# Editing a minibinder against a bacterial TIR domain

A tryptophan in a loop, next to a phenylalanine, marks one end of a largely helical site on a bacterial TIR domain-containing protein. A 64-residue minibinder was modelled against this site.

Target sequence: MMCVGENNLKVFISHYQDDSDIAGQVQHFLKAYHVDAYLDVLDKTLTGDGEALTAHLKAEMNKCTDLLVVVSIGTYQSSWVPFEIGMAAHKDLPTVTYLAQNVRLPEYLDFWPRIRYLEQLRFYVEERRSHERKMKMANESRCYSGVFRMDSVPTTEDFYSDLKRRLIMGR

Starting binder: MSEKIYELLDKIIALNPAYEDLAKGFFKLAEILKKAGYSDEYLEKLAQKPYKIVKEAEEKKKKQ

In silico complex, binder last:
């Protein structure tokens, strides 16, 4: 009766309004793989109250498991991207970027995995679910053993390394 | 972490205490980047962006 894999991934997709078509395609792809996705238009909030924006980001990120930032020339120059990524990092929320245009990214974004094509989103979903399974196994092992060797708990950085490797390898 | 980054984060919170979570988030980002080898100068430039946007937002509120 109960299904395995009841972890519901929900991706907060941050994007500039000009990137709405690709952001919608990312959302559609994720939903086809049973990953929920919330679209948030970044430049709509850039014209608003900074206090309201802060409260919005906090509230909506708290409902999500991951952050995905769509990056283009418009979002490249955004002053909010460091805030969004910083808040996600503070919450230990897995974060990735999606390159909507063939542009150079700011150097600091090199820390996070970079997705370039819709097809690569499959690698993201697969590695994210693999990471969740490893997390569950590690937690269960800590609960059971006087005999069990306690290996290191998988970290978000482990997920980044694994995903980056697949993105480079193409498989 | 450089004193200038702490000063900018303190200024952000001083503008409006509601920004405390943004400041903490940015501090975490700066810690990650410093461990990754980014210079204090780069981090200080990066911190100016969030400071500028929240300062401008608060100034708009005063004009209205």
């Amino acid at each position: 009766m109960m299904c395995v894999g009841e972890n519901n991934l929900k991706v907060f997709i941050s994007h500039y309004q000009d990137d709405s078509d690709i952001a919608g395609q990312v959302q559609h792809f994720l939903k086809a793989y049973h990953v929920d996705a919330y679209l948030d238009v970044l430049d709509k909030t850039l014209t608003g109250d900074g206090e309201a924006l802060t409260a919005h980001l906090k509230a909506e990120m708290n409902k999500c498991t991951d952050l995905l930032v769509v990056v283009s020339i418009g979002t490249y120059q955004s002053s909010w991207v460091p805030f969004e990524i910083g808040m996600a990092a503070h919450k230990d929320l897995p974060t990735v970027t999606y390159l909507a245009q063939n542009v150079r990214l700011p150097e600091y974004l090199d820390f996070w995995p970079r997705i370039r094509y819709l097809e690569q989103l499959r690698f993201y979903v697969e590695e994210r679910r693999s990471h969740e399974r490893k997390m569950k196994m590690a937690n269960e092992s800590r609960c059971y053993s006087g005999v069990f060797r306690m290996d290191s708990v998988p970290t978000t950085e482990d997920f980044y390394s694994d995903l980056k490797r697949r993105l480079i390898m193409g498989r | 972490m450089s004193e200038k980054i702490y000063e900018l984060l303190d200024k952000i919170i001083a503008l409006n205490p509601a920004y405390e979570d943004l400041a903490k988030g940015f501090f975490k980002l700066a810690e990650i980047l410093k461990k990754a080898g980014y210079s204090d100068e780069y981090l200080e430039k990066l911190a100016q962006k969030p400071y500028k946007i929240v300062k401008e937002a608060e100034e708009k509120k005063k004009k209205q």

All structures and binding effects described here were computed, not measured. The binder's second and third helices covered a nonpolar surface including target W80, P82, F83, Y108 and W112, flanked by charged residues. Each step made one edit to the reference, the best design so far.

## Step 1: Y38K

The predicted binding outcome for Y38K, relative to the starting design, was a gain. In a binder loop, Y38 had touched target E107 and Y108 and hydrogen-bonded to the E107 backbone. Lysine kept only the contact with E107 but added a salt bridge to it, so charge pairing probably suited this edge better. Elsewhere, binder I32 reached target W112, while binder K61 lost its salt bridge to target D49. The edit entered the reference.

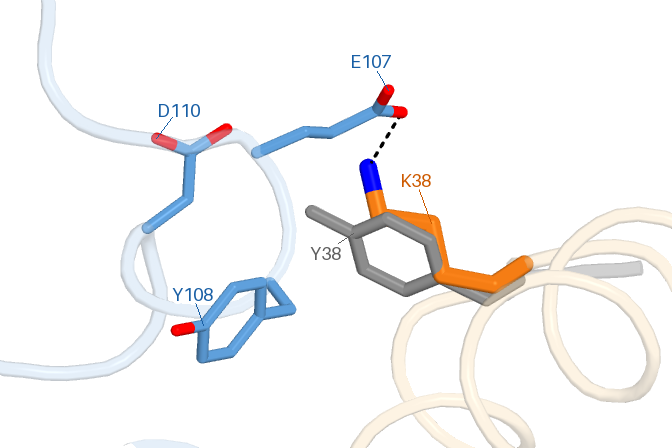
Y38K beside target E107, Y108 and D110, with the old side chain gray, the new one orange and target residues blue. Here and below, any dashes link polar atoms that lie close in one sampled model; some don't hold up in repeat predictions, and the text doesn't count them.

## Step 2: L29G

Per the model, L29G probably lowered affinity sharply. Binder L29, in helix 2, had rested against target P82 and W112. With glycine, the binder could not be placed reliably. Removing the side chain may have both emptied a hydrophobic space and loosened the helix.

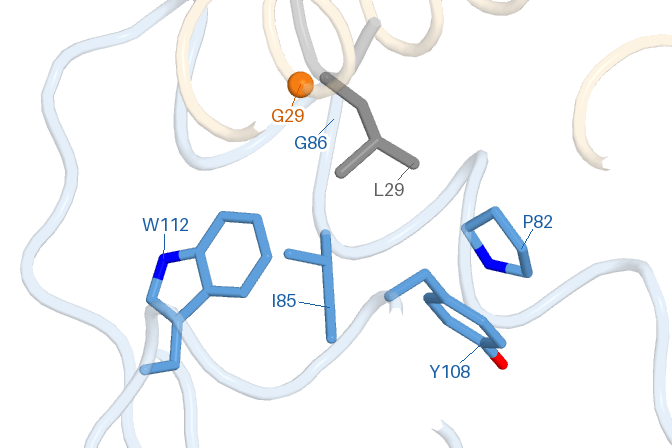
L29G with target P82, I85, G86, Y108 and W112.

## Step 3: Y42N

Mutant Y42N showed greatly diminished predicted binding. From helix 3, the tyrosine had touched target E107 and hydrogen-bonded to the backbone of target Y108. Asparagine made no lasting contact, presumably because it was too short to span the gap.

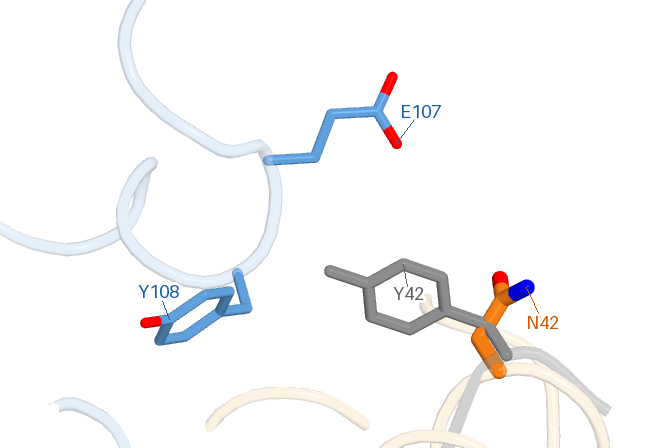
Y42N with target E107 and Y108.

## Step 4: I12R

Carrying I12R, the binder was expected to attach much less firmly. I12, in helix 1, had only grazed target F83, and arginine found no stable partner. Binder L22 lost target T54 and W80, and binder F26 lost target P82. The charged side chain may have disturbed the helices that presented these residues.

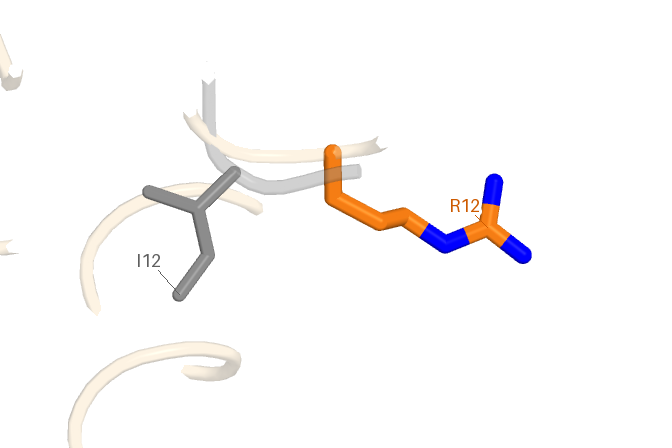
I12R, with the old binder overlaid on the new pose and no target residue near enough to draw.

## Step 5: I32A

For I32A, the computed outcome was a large loss. The helix 2 isoleucine had lain against target F111 and W112, and with alanine the model found no dependable binding arrangement. A methyl group was probably too small to cover these aromatic rings.

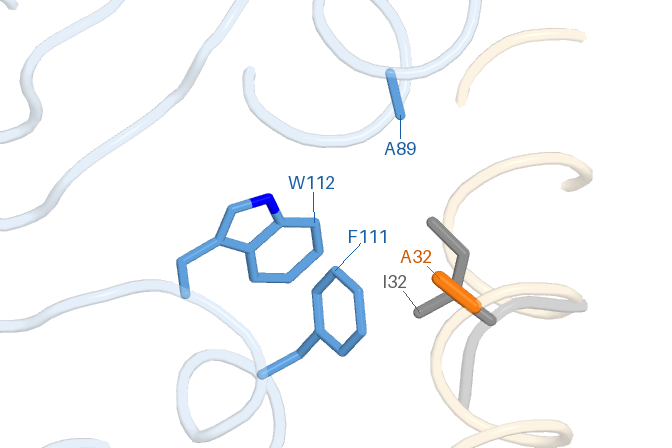
I32A with target A89, F111 and W112.

## Step 6: K28E

The model suggested that K28E greatly lowered affinity. K28, in helix 2, had lain along target A89 and H90, whereas glutamate touched only H90. The shorter chain, the reversed charge or both could have been responsible.

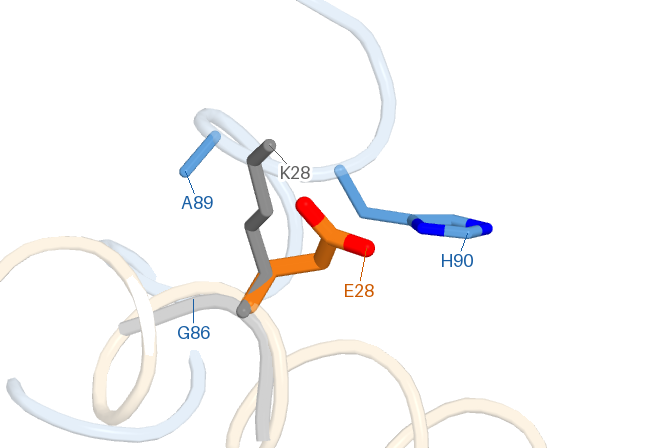
K28E with target G86, A89 and H90.

## Step 7: L33F

In mutant L33F, modelled binding was strongly diminished. Phenylalanine kept this helix 2 position's contact with target Y108 and added W112. However, binder Y42 lost its hydrogen bond to the target backbone, and binder L22 lost target T54 and W80. The ring may have gained its contact by displacing the binder.

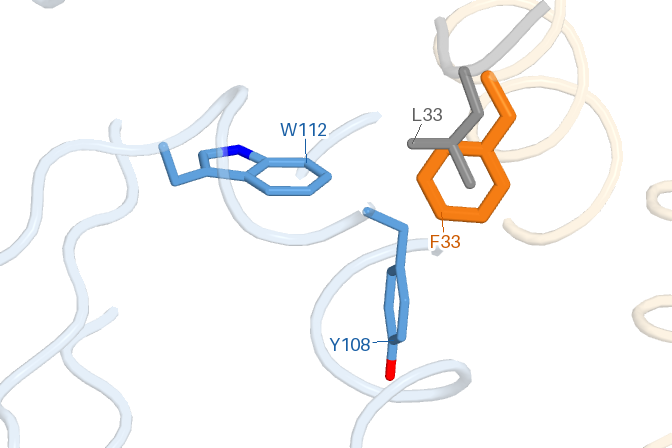
L33F with target Y108 and W112.

## Step 8: K28Y

With K28Y, the binder was predicted to attach far less firmly. Tyrosine touched target A89 and H90 just as lysine had, so local contacts did not explain the result. Together with K28E, it suggested that lysine's positive charge or flexibility mattered.

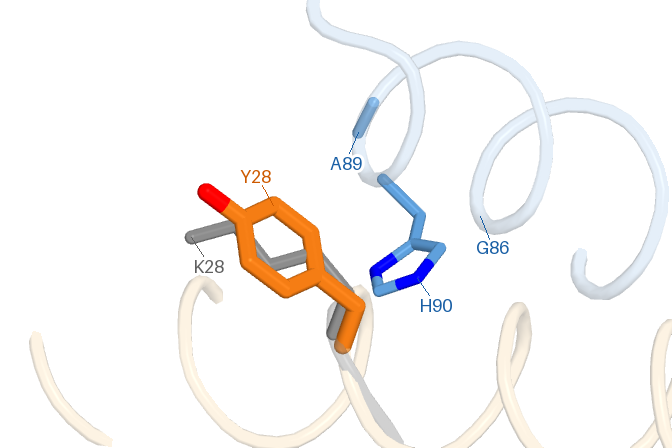
K28Y with target G86, A89 and H90.

## Step 9: L29I

Against the reference, L29I was a predicted loss. Isoleucine touched target G86 in place of P82 and W112, while binder F26 lost target P82 and binder Y42 lost its backbone hydrogen bond. Isoleucine matches leucine in size but branches nearer the backbone, so shape apparently mattered here.

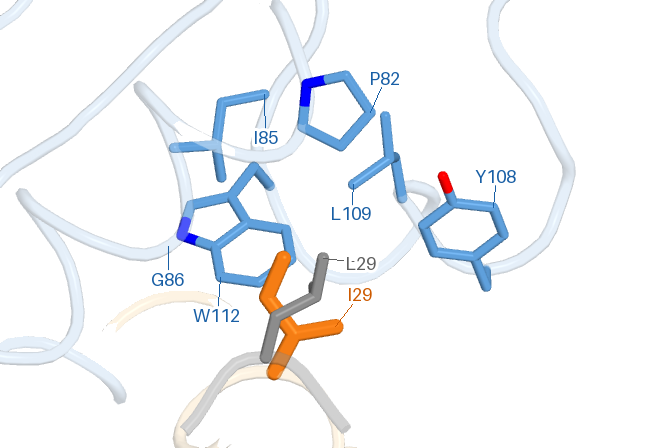
L29I with target P82, I85, G86, Y108, L109 and W112.

## Step 10: L22M

According to the model, L22M probably reduced affinity. Both side chains reached from helix 2 to target T54, W80 and F83, leaving the difference unexplained by contacts. Methionine's greater flexibility may have made it costlier to hold in place.

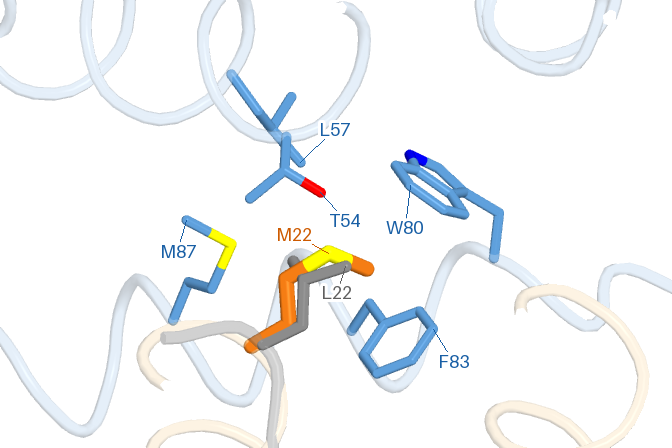
L22M with target T54, L57, W80, F83 and M87.

## Step 11: L29F

Mutant L29F had diminished computed binding. The ring retained target P82 and W112 and added I85 and Y108, although binder I53 lost contact with target L46. Touching more residues did not help, perhaps because the space suited leucine's smaller outline.

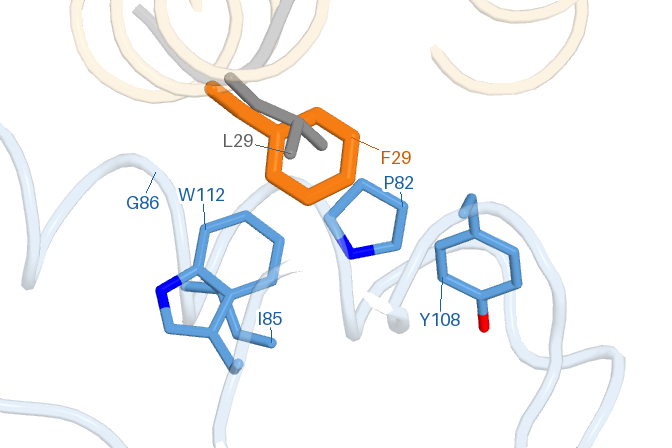
L29F with target P82, I85, G86, Y108 and W112.

## Step 12: D21N

Bearing D21N, the binder was expected to hold the target less firmly. D21, in helix 2, had formed a salt bridge with target K58. Asparagine, similar in shape but neutral, kept the contact without the bridge, pointing to charge as the useful feature.

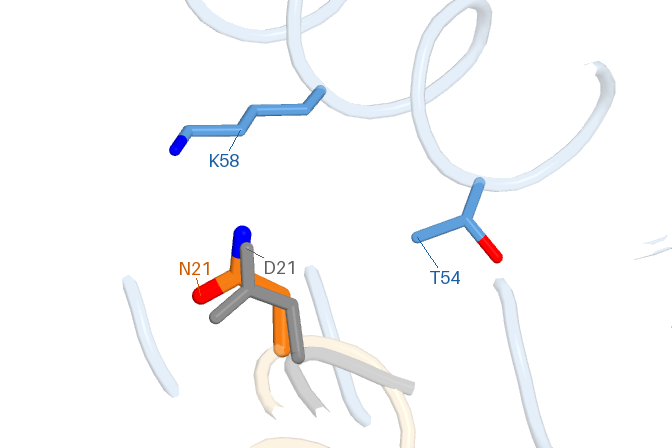
D21N with target T54 and K58.

## Step 13: L29W

The modelled outcome for L29W was a large loss. Like phenylalanine, tryptophan added target I85 and Y108 to leucine's partners, but binder L22 also lost target W80. The glycine, isoleucine and aromatic variants together suggested a space closely fitted to leucine.

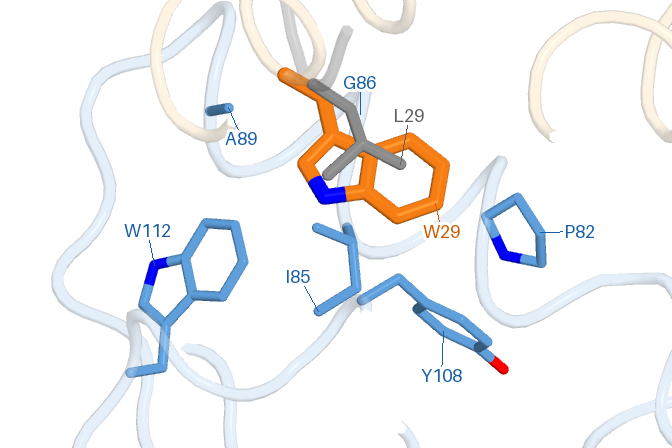
L29W with target P82, I85, G86, A89, Y108 and W112.

## Step 14: K60V

Per the model, K60V probably boosted affinity. Lysine and valine both touched target G48 from helix 3, so the contacts offered no explanation. A compact nonpolar group may have sat more easily against this loop. The edit joined Y38K in the reference.

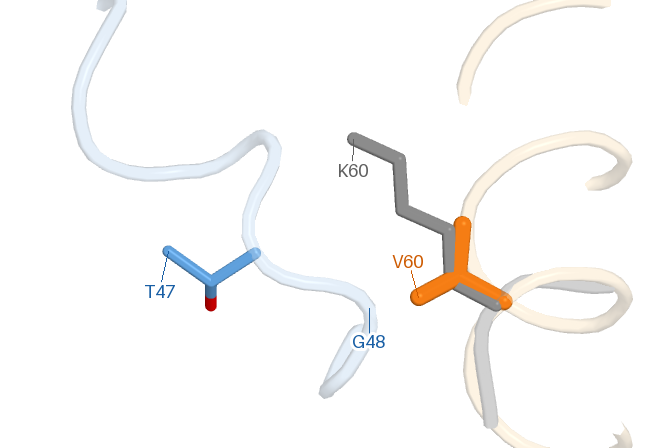
K60V with target T47 and G48.

## Step 15: I53F

Mutant I53F showed enhanced predicted binding. In helix 3, isoleucine had touched target L46, S79 and W80. Phenylalanine kept S79 and W80 and exchanged L46 for target T45 and L53, while the backbone of binder K49 gained a hydrogen bond to target S79. This region apparently had room for a ring, and the edit was carried forward.

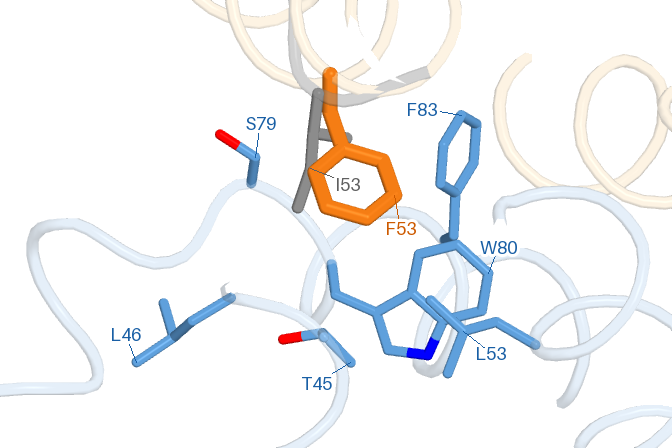
I53F with target T45, L46, L53, S79, W80 and F83.

## Step 16: Y19K

Carrying Y19K, the binder was predicted to attach much less firmly. The helix 2 tyrosine had lain against target G50, whereas lysine hydrogen-bonded to target T54. Binder A18, D21 and L22 lost close contact with target E51, K58 and W80, respectively. A flat ring probably covered the glycine better and steadied its neighbours.

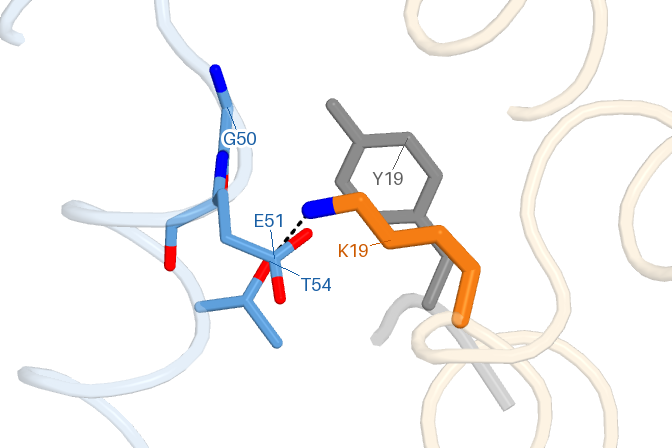
Y19K with target G50, E51 and T54.

## The final design: Y38K/I53F/K60V

The best design combined Y38K/I53F/K60V. Its predicted binding far surpassed that of the starting binder, and its interface was modelled with confidence.

Final binder: MSEKIYELLDKIIALNPAYEDLAKGFFKLAEILKKAGKSDEYLEKLAQKPYKFVKEAEEVKKKQ

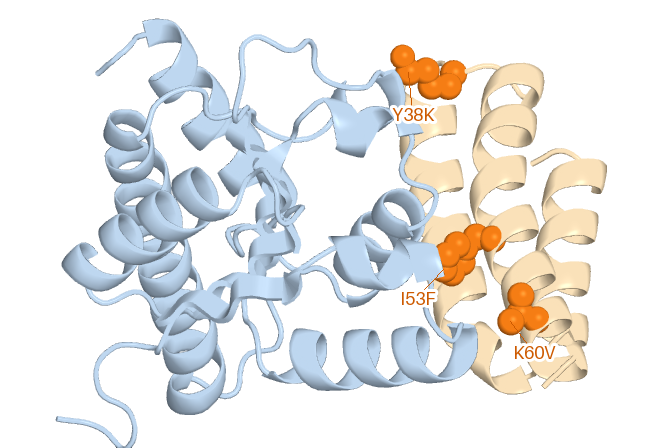
The final complex, with the target pale blue, the binder pale orange and the side chains changed from the start as orange spheres.

## What this target wants from a binder

The predictions favored closely fitted hydrophobic side chains in binder helix 2: L22 against target W80 and F83, L29 against P82 and W112, I32 against F111 and W112, and L33 against Y108. Rings were preferred at binder Y19, over target G50; at Y42, which reached the target Y108 backbone; and at F53, beside target W80.

Around this core, the models favored complementary charges, with binder D21 facing target K58 and binder K38 facing target E107. They also preferred lysine at binder position 28, along target A89 and H90, and valine at 60, beside target G48.

The predictions argued against shrinking binder positions 29, 32 or 42, placing rings at 28, 29 or 33, neutralizing D21, or putting arginine at 12. Even conservative replacements of L22 and L29 were disfavored, and additional contacts alone were no guarantee of better predicted binding.